Target, a cupin type-2 domain-containing protein: MAIPHVTPGQAIDIRPSADDPDGARTVALFKSRDLEVMRLVLTAGKALPPHKVAHEITIQCISGALAVTTDAGRHQLQAGQLLYLDREAVHDVLALEDAMALVTVVLP

Starting antibody Fv, numbered sequentially along each chain: VH: QVQLQQSGADLVRPGASVKLSCTASGFDITFYNMHWVKQRPEQGLEWIGRISLFIRTIKYAPKFQDKATLTADTSSNTAYLQLSSLTSEDTAVYYCGRLLHSDSWGQGTTLTVSS VL: DIVMTQSQKLMSTSVGDRVSITCKASQIVDSNVAWYQQKPGQSPKPLIYLASYRHTGVPDRFTGSGSGTDFTLTINNVQSDDLADYFCLQYYSDPFTFGAGTKLELK

Modelled complex:
Amino acid sequence: MAIPHVTPGQAIDIRPSADDPDGARTVALFKSRDLEVMRLVLTAGKALPPHKVAHEITIQCISGALAVTTDAGRHQLQAGQLLYLDREAVHDVLALEDAMALVTVVLP
Amino acid sequence: QVQLQQSGADLVRPGASVKLSCTASGFDITFYNMHWVKQRPEQGLEWIGRISLFIRTIKYAPKFQDKATLTADTSSNTAYLQLSSLTSEDTAVYYCGRLLHSDSWGQGTTLTVSS
Amino acid sequence: DIVMTQSQKLMSTSVGDRVSITCKASQIVDSNVAWYQQKPGQSPKPLIYLASYRHTGVPDRFTGSGSGTDFTLTINNVQSDDLADYFCLQYYSDPFTFGAGTKLELK
């Protein structure tokens, strides 16, 4: 019950607010029964430490570039690109430059 | 296919301001960080800063905080570097680029500040 | 600011040799180091990112290694076309900083 906040069919703006340009932050955009979608924002050189989730996830790079590292290798993800990760995959995410991504998590 | 075309060489007087341009083709600058780098005749490379239009962030190296202003125009796909209160220390070649991508930087703009 | 030190300013070598260019960071920068080649009269060309990953189109005789504070660009089987300046860059924290460069020349 973390952060639901959007009704089905309601469009939301994923871009950081112009009123808070330096306050762009990683936030959950919504959580439904089956999905959680987060806006991931990382400053160049910053990383999320290795972690995993129970089900498949997607990472869609919207702006900048990321490196996603798994036990199978490292994948660069640029603006306009998407990847998915299998259930229980351990991964980390490193910003190669200031980056924003959408992360979609399938829920149990 | 990716190209960065920078404005031509410029000769300016001390105390003036100048605005250098960097026009991209083959990618949309809205969704990438655009970086500027200064190279002086004595071969040093100095990072000036970066602009990210979609995320709405601009970062400057402290040395350039009061010297440089980064802007961009998405309709012309062009990034700009404005330098103010020019001195002889600003005489350099200025490069633009995505920095951490495989494509080449711009060809560079030579700025000469001469009294 | 993180200082990137390239202790060798000038290196002389011969075609076919193996050359190692070093770069040392004043603080830990994990693997957030890039390498650039600049030939006379040209803009810098990206070679390596994340300390060890070659950019598209970079010959495999160029290899990067290191993590933490000590980084090396190795050129195997040096060619005459490799005459250039080589710079490291840290992008671990703002401001990004370059090494002063290493000029590679052929005998």

Every structure and outcome here is a computed prediction, not a laboratory measurement.

## Step 1: heavy-chain 54 and 55

Changing heavy-chain Phe54 to Ala and Ile55 to Ser gave a design far inferior to the start by the score. In CDR-H2, Phe54 had rested against target Arg15, Ile62, Ser63 and Met100, and Ile55 against Ser63 and Asp98 through Met100. Afterwards the complex could not be modelled reliably, perhaps because too much hydrophobic bulk was gone.

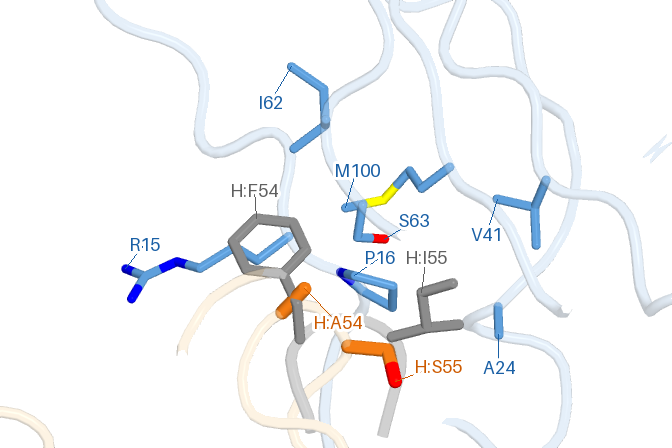
Heavy-chain Phe54 to Ala and Ile55 to Ser near target Arg15, Ile62 and Met100, with old side chains gray, new ones orange and target residues blue. In every panel, a dashed line is a polar contact in that particular model; the text follows the consensus of the predictions, so the two can differ.

## Step 2: heavy-chain 31 and 100

Heavy-chain Phe31 to Leu with Leu100 to Thr was inferior by the score. In CDR-H1, Leu31 kept the backbone hydrogen bond to target Gly64 and reached Ala79, but lost the bond to Ser63. Thr100 in CDR-H3 only grazed the target, as leucine had. Neither substitution could be blamed alone.

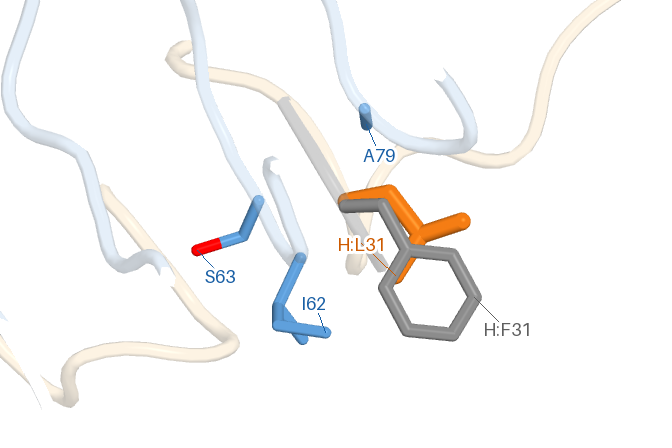
Heavy-chain Phe31 to Leu beside target Ile62, Ser63 and Ala79.

## Step 3: heavy-chain 30 and 101

With heavy-chain Thr30 to Ile and His101 to Phe, the design was superior by the score and became the template. Ile30 made no lasting contact. In CDR-H3, Phe101 gave up histidine's hydrogen bond to target Glu97 but packed against Ala65, Leu96 and Glu97, suggesting that this patch suits a nonpolar ring. Heavy-chain Ser52 and Arg98 also gained hydrogen bonds, to target Asp98 and Gln78 respectively.

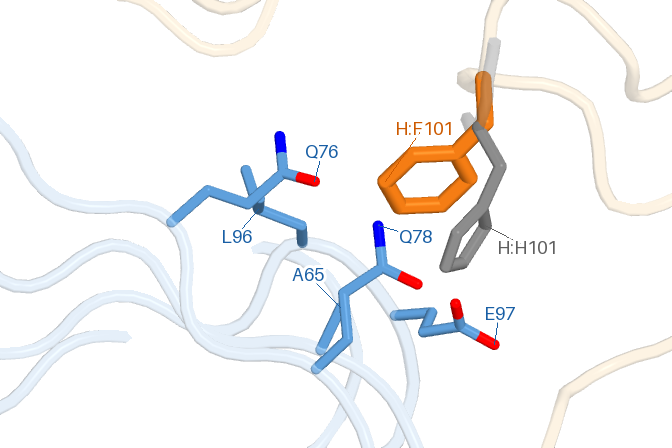
Heavy-chain His101 to Phe among target Ala65, Gln78, Leu96 and Glu97.

## Step 4: heavy-chain 57 and light-chain 91

Heavy-chain Thr57 to Ile and light-chain Tyr91 to His proved superior by the score, and both were kept. Ile57 brushed target Thr43 and Asp98, while His91 in CDR-L3 brushed only Gly45. Light-chain Asn32 lost its hydrogen bond to Gly45. These contacts did not explain the gain.

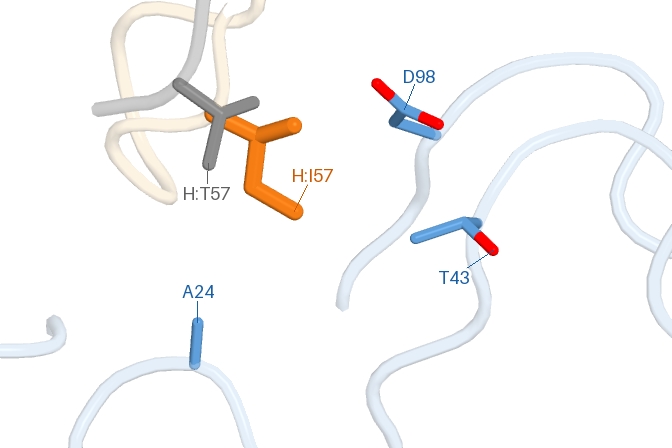
Heavy-chain Thr57 to Ile near target Thr43 and Asp98.

## Step 5: heavy-chain 54 and light-chain 91

Heavy-chain Phe54 to Glu, together with light-chain His91 to Tyr, was inferior to the template by the score. Glu54 retained target Ser63 and Met100 but lost Ile62 and Arg15, including a backbone hydrogen bond to the latter. Despite its opposite charge, it formed no salt bridge with Arg15. The restored Tyr91 stayed peripheral.

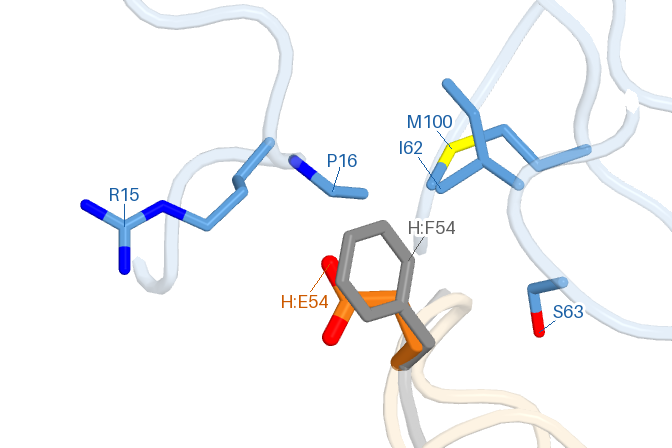
Heavy-chain Phe54 to Glu near target Arg15, Ile62, Ser63 and Met100.

## Step 6: heavy-chain 54 and 100

By the score, heavy-chain Phe54 to Val with Leu100 to Ile was inferior. Valine lost the same contacts as glutamate, so hydrophobicity without the ring's reach seemed insufficient. Ile100 only skimmed target Leu96, against which the template's leucine now packed.

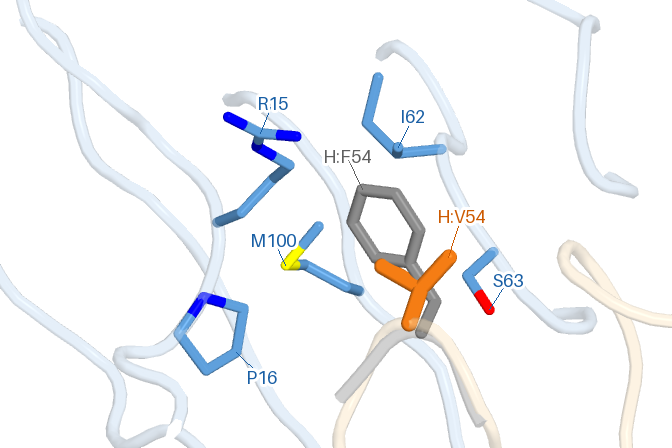
Heavy-chain Phe54 to Val near target Arg15, Ile62, Ser63 and Met100.

## Step 7: heavy-chain 30 and light-chain 53

Heavy-chain Ile30 to Val and light-chain Tyr53 to Gly left the score about level, and the template stood. Position 30 lost only a faint touch on target Arg15. Removing the CDR-L2 tyrosine ended its packing against target Arg74, but light-chain Leu50 gained a backbone hydrogen bond there, possibly compensating.

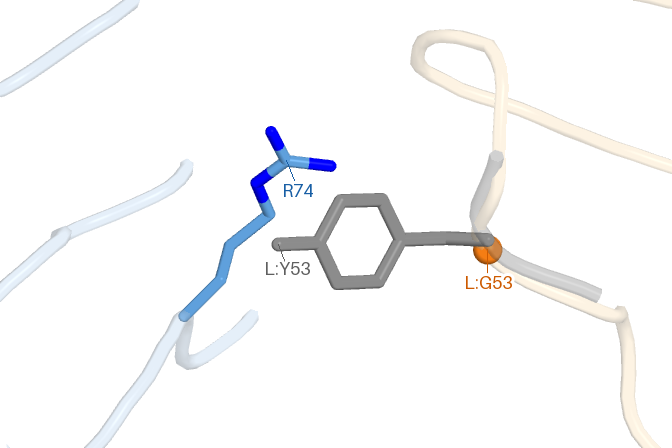
Light-chain Tyr53 to Gly beside target Arg74.

## Step 8: heavy-chain 54 and 100

Pairing heavy-chain Phe54 to Glu with Leu100 to Met produced a design inferior by the score. Glu54 again missed target Arg15 and Ile62, and Met100 of the heavy chain made only glancing contacts. Target Glu97 also lost its hydrogen bonds with heavy-chain Asn33 and its salt bridge with heavy-chain Arg98, so the cost may have been shared between two patches.

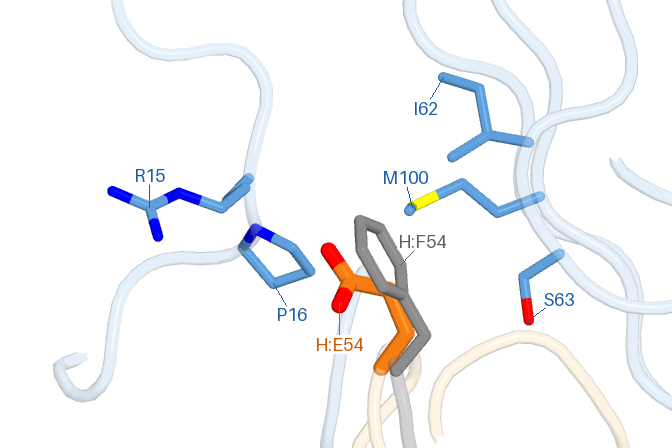
Heavy-chain Phe54 to Glu near target Arg15, Pro16, Ile62 and Met100.

## Step 9: heavy-chain 33 and light-chain 53

The design carrying heavy-chain Asn33 to Ile and light-chain Tyr53 to Val was far inferior by the score. Asn33 in CDR-H1 had hydrogen-bonded to target Glu97 and the backbone of Asp98, whereas isoleucine merely packed against Asp98. Val53 lost target Arg74, but that loss had been tolerated with glycine, making position 33 the likelier cause.

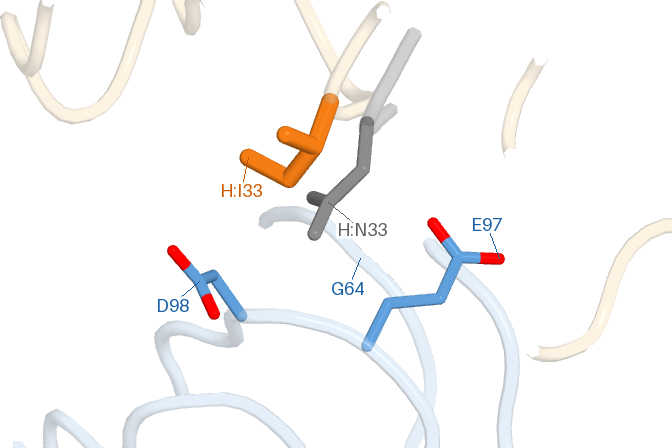
Heavy-chain Asn33 to Ile beside target Glu97 and Asp98.

## Step 10: heavy-chain 53 and 56

Heavy-chain Leu53 to Ile plus Arg56 to Tyr was superior by the score and became the template. Ile53 preserved a backbone hydrogen bond to target Arg15. Arg56 had placed its positive charge close to that arginine, while Tyr56 hydrogen-bonded to it and lay along the target loop from Arg15 to Ala18. Relieved repulsion and broader packing plausibly helped, although the substitutions were not separated.

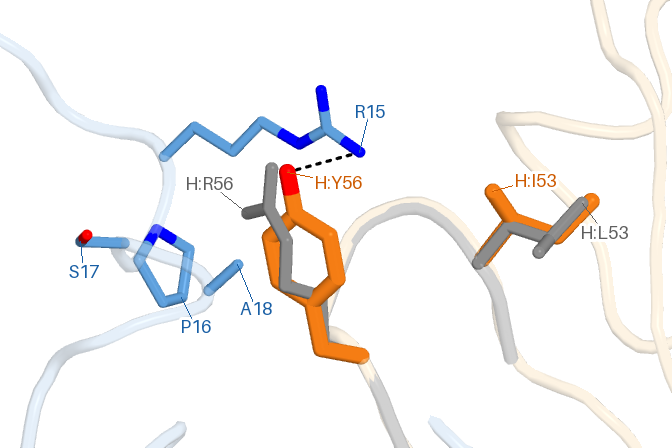
Heavy-chain Arg56 to Tyr and Leu53 to Ile along target Arg15 to Ala18.

## Step 11: light-chain 30 and 96

Light-chain Asp30 to Asn and Phe96 to Trp made little difference to the score and were not retained. Position 30 in CDR-L1 had no stable contact either way. In CDR-L3, the larger Trp96 traded packing against target Ala44 for light touches on Ala44 and Leu96.

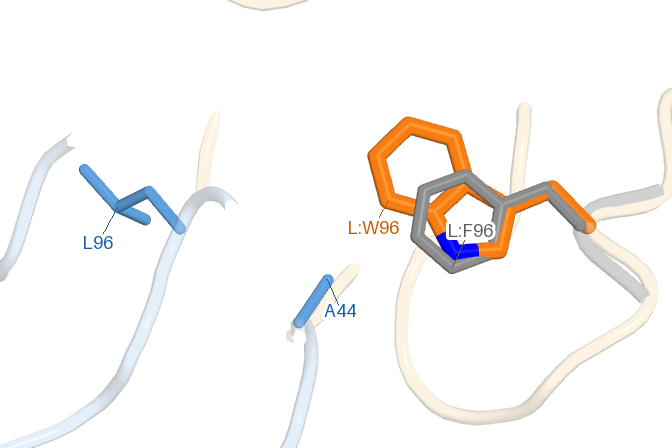
Light-chain Phe96 to Trp near target Ala44 and Leu96.

## Step 12: heavy-chain 33 and 50

Heavy-chain Asn33 to Gln with Arg50 to Lys came out far inferior by the score. Lys50 in CDR-H2 kept the salt bridge to target Asp98, and the longer Gln33 lost just its side-chain hydrogen bond to Glu97. So small a change hardly explained the drop, though this acidic loop may demand precise geometry.

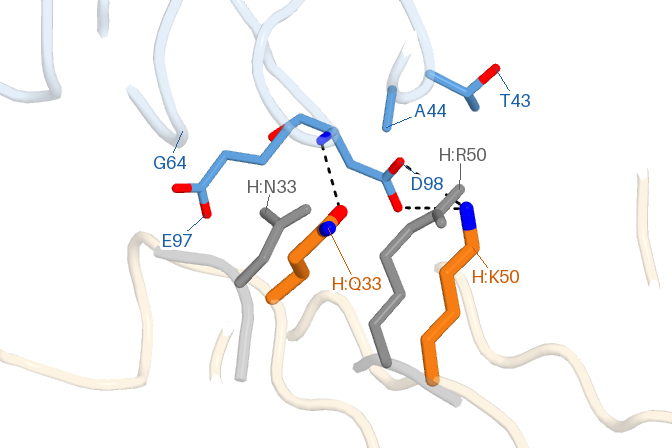
Heavy-chain Asn33 to Gln and Arg50 to Lys around target Glu97 and Asp98.

## Step 13: heavy-chain 54 and 101

Substituting heavy-chain Phe54 to Val and Phe101 to Pro left the design far inferior by the score. Val54 held only target Met100, and heavy-chain Ile53 lost its bond to Arg15. Pro101 kept target Ala65, Gln76, Gln78 and Leu96 but not Glu97. Removing both rings probably weakened two patches at once.

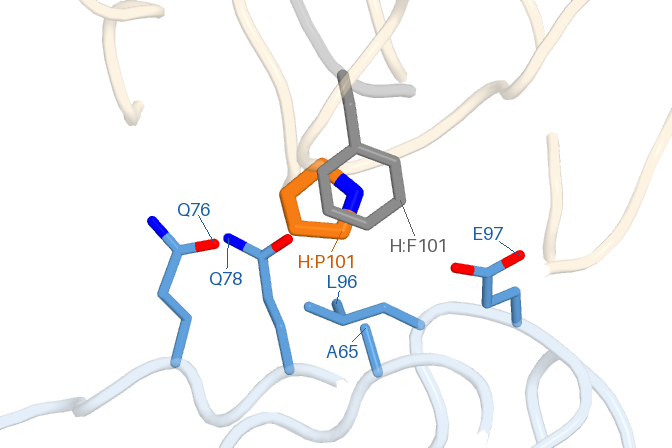
Heavy-chain Phe101 to Pro among target Ala65, Gln76, Gln78, Leu96 and Glu97.

## Step 14: heavy-chain 31 and 33

Far inferior by the score was the result for heavy-chain Phe31 to Leu with Asn33 to Arg. No dependable complex emerged to replace the template's bonds to target Gly64, Glu97 and Asp98. Leu31 had allowed one earlier, so arginine probably fitted poorly at position 33, despite the acidic neighbours.

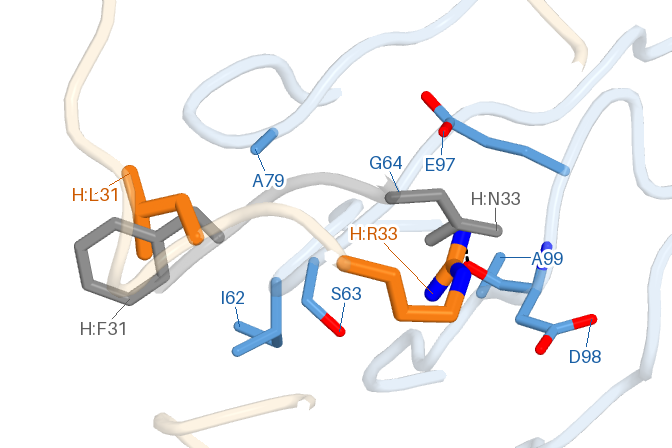
Heavy-chain Asn33 to Arg and Phe31 to Leu near target Gly64, Glu97 and Asp98.

## Step 15: heavy-chain 56 and 98

After heavy-chain Tyr56 to Ser and Arg98 to Asn, the design was inferior by the score. Ser56 only grazed target Pro16, giving up the loop packing and the bond to Arg15. Asn98 in CDR-H3 hydrogen-bonded to target Glu97 but lacked arginine's salt bridge and its bond to Gln78. Either shortening could have mattered.

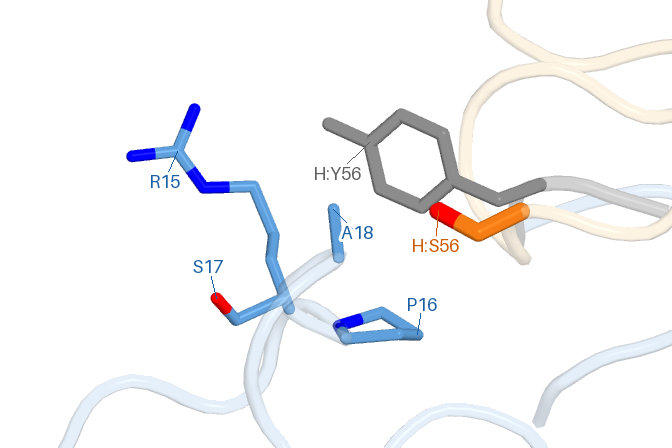
Heavy-chain Tyr56 to Ser beside target Arg15 to Ala18.

## The resulting design

The best design, from step 10: VH: QVQLQQSGADLVRPGASVKLSCTASGFDIIFYNMHWVKQRPEQGLEWIGRISIFIYIIKYAPKFQDKATLTADTSSNTAYLQLSSLTSEDTAVYYCGRLLFSDSWGQGTTLTVSS VL: DIVMTQSQKLMSTSVGDRVSITCKASQIVDSNVAWYQQKPGQSPKPLIYLASYRHTGVPDRFTGSGSGTDFTLTINNVQSDDLADYFCLQHYSDPFTFGAGTKLELK

It carried heavy-chain Ile30, Ile53, Tyr56, Ile57 and Phe101 with light-chain His91. It was far superior to the start by the score, and its interface was predicted with confidence.

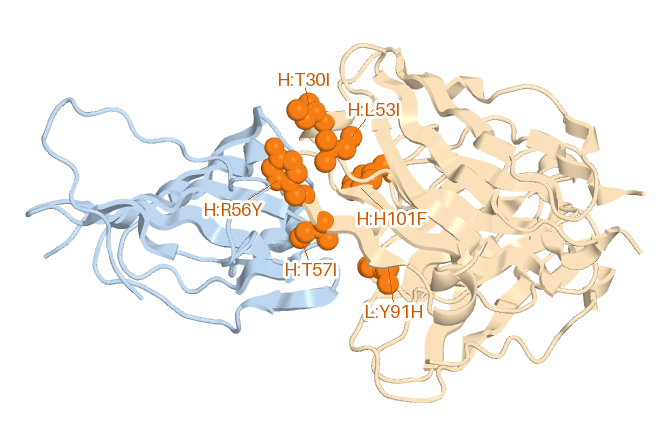
The final complex, with the target pale blue, the binder pale orange and side chains that differ from the start as orange spheres.

## What the target wants

The predictions favored an interface carried mainly by the heavy chain. The target's acidic Glu97 and Asp98 were best met by a compact Asn33, supported by Ser52 and the positive Arg50 and Arg98. Aromatic rings suited the surrounding patches: Phe54, beside Ile55, over target Ile62 and Met100; Tyr56 along target Arg15 to Ala18; and Phe101 against target Ala65 and Leu96. Light-chain Leu50 added packing on target Leu94 and Leu96, while light-chain positions 30, 53 and 96 appeared more forgiving.

On this evidence, all from paired substitutions, the predictions argued against nonpolar or longer side chains at heavy-chain 33, shrinking those three rings, and placing a positive charge beside target Arg15.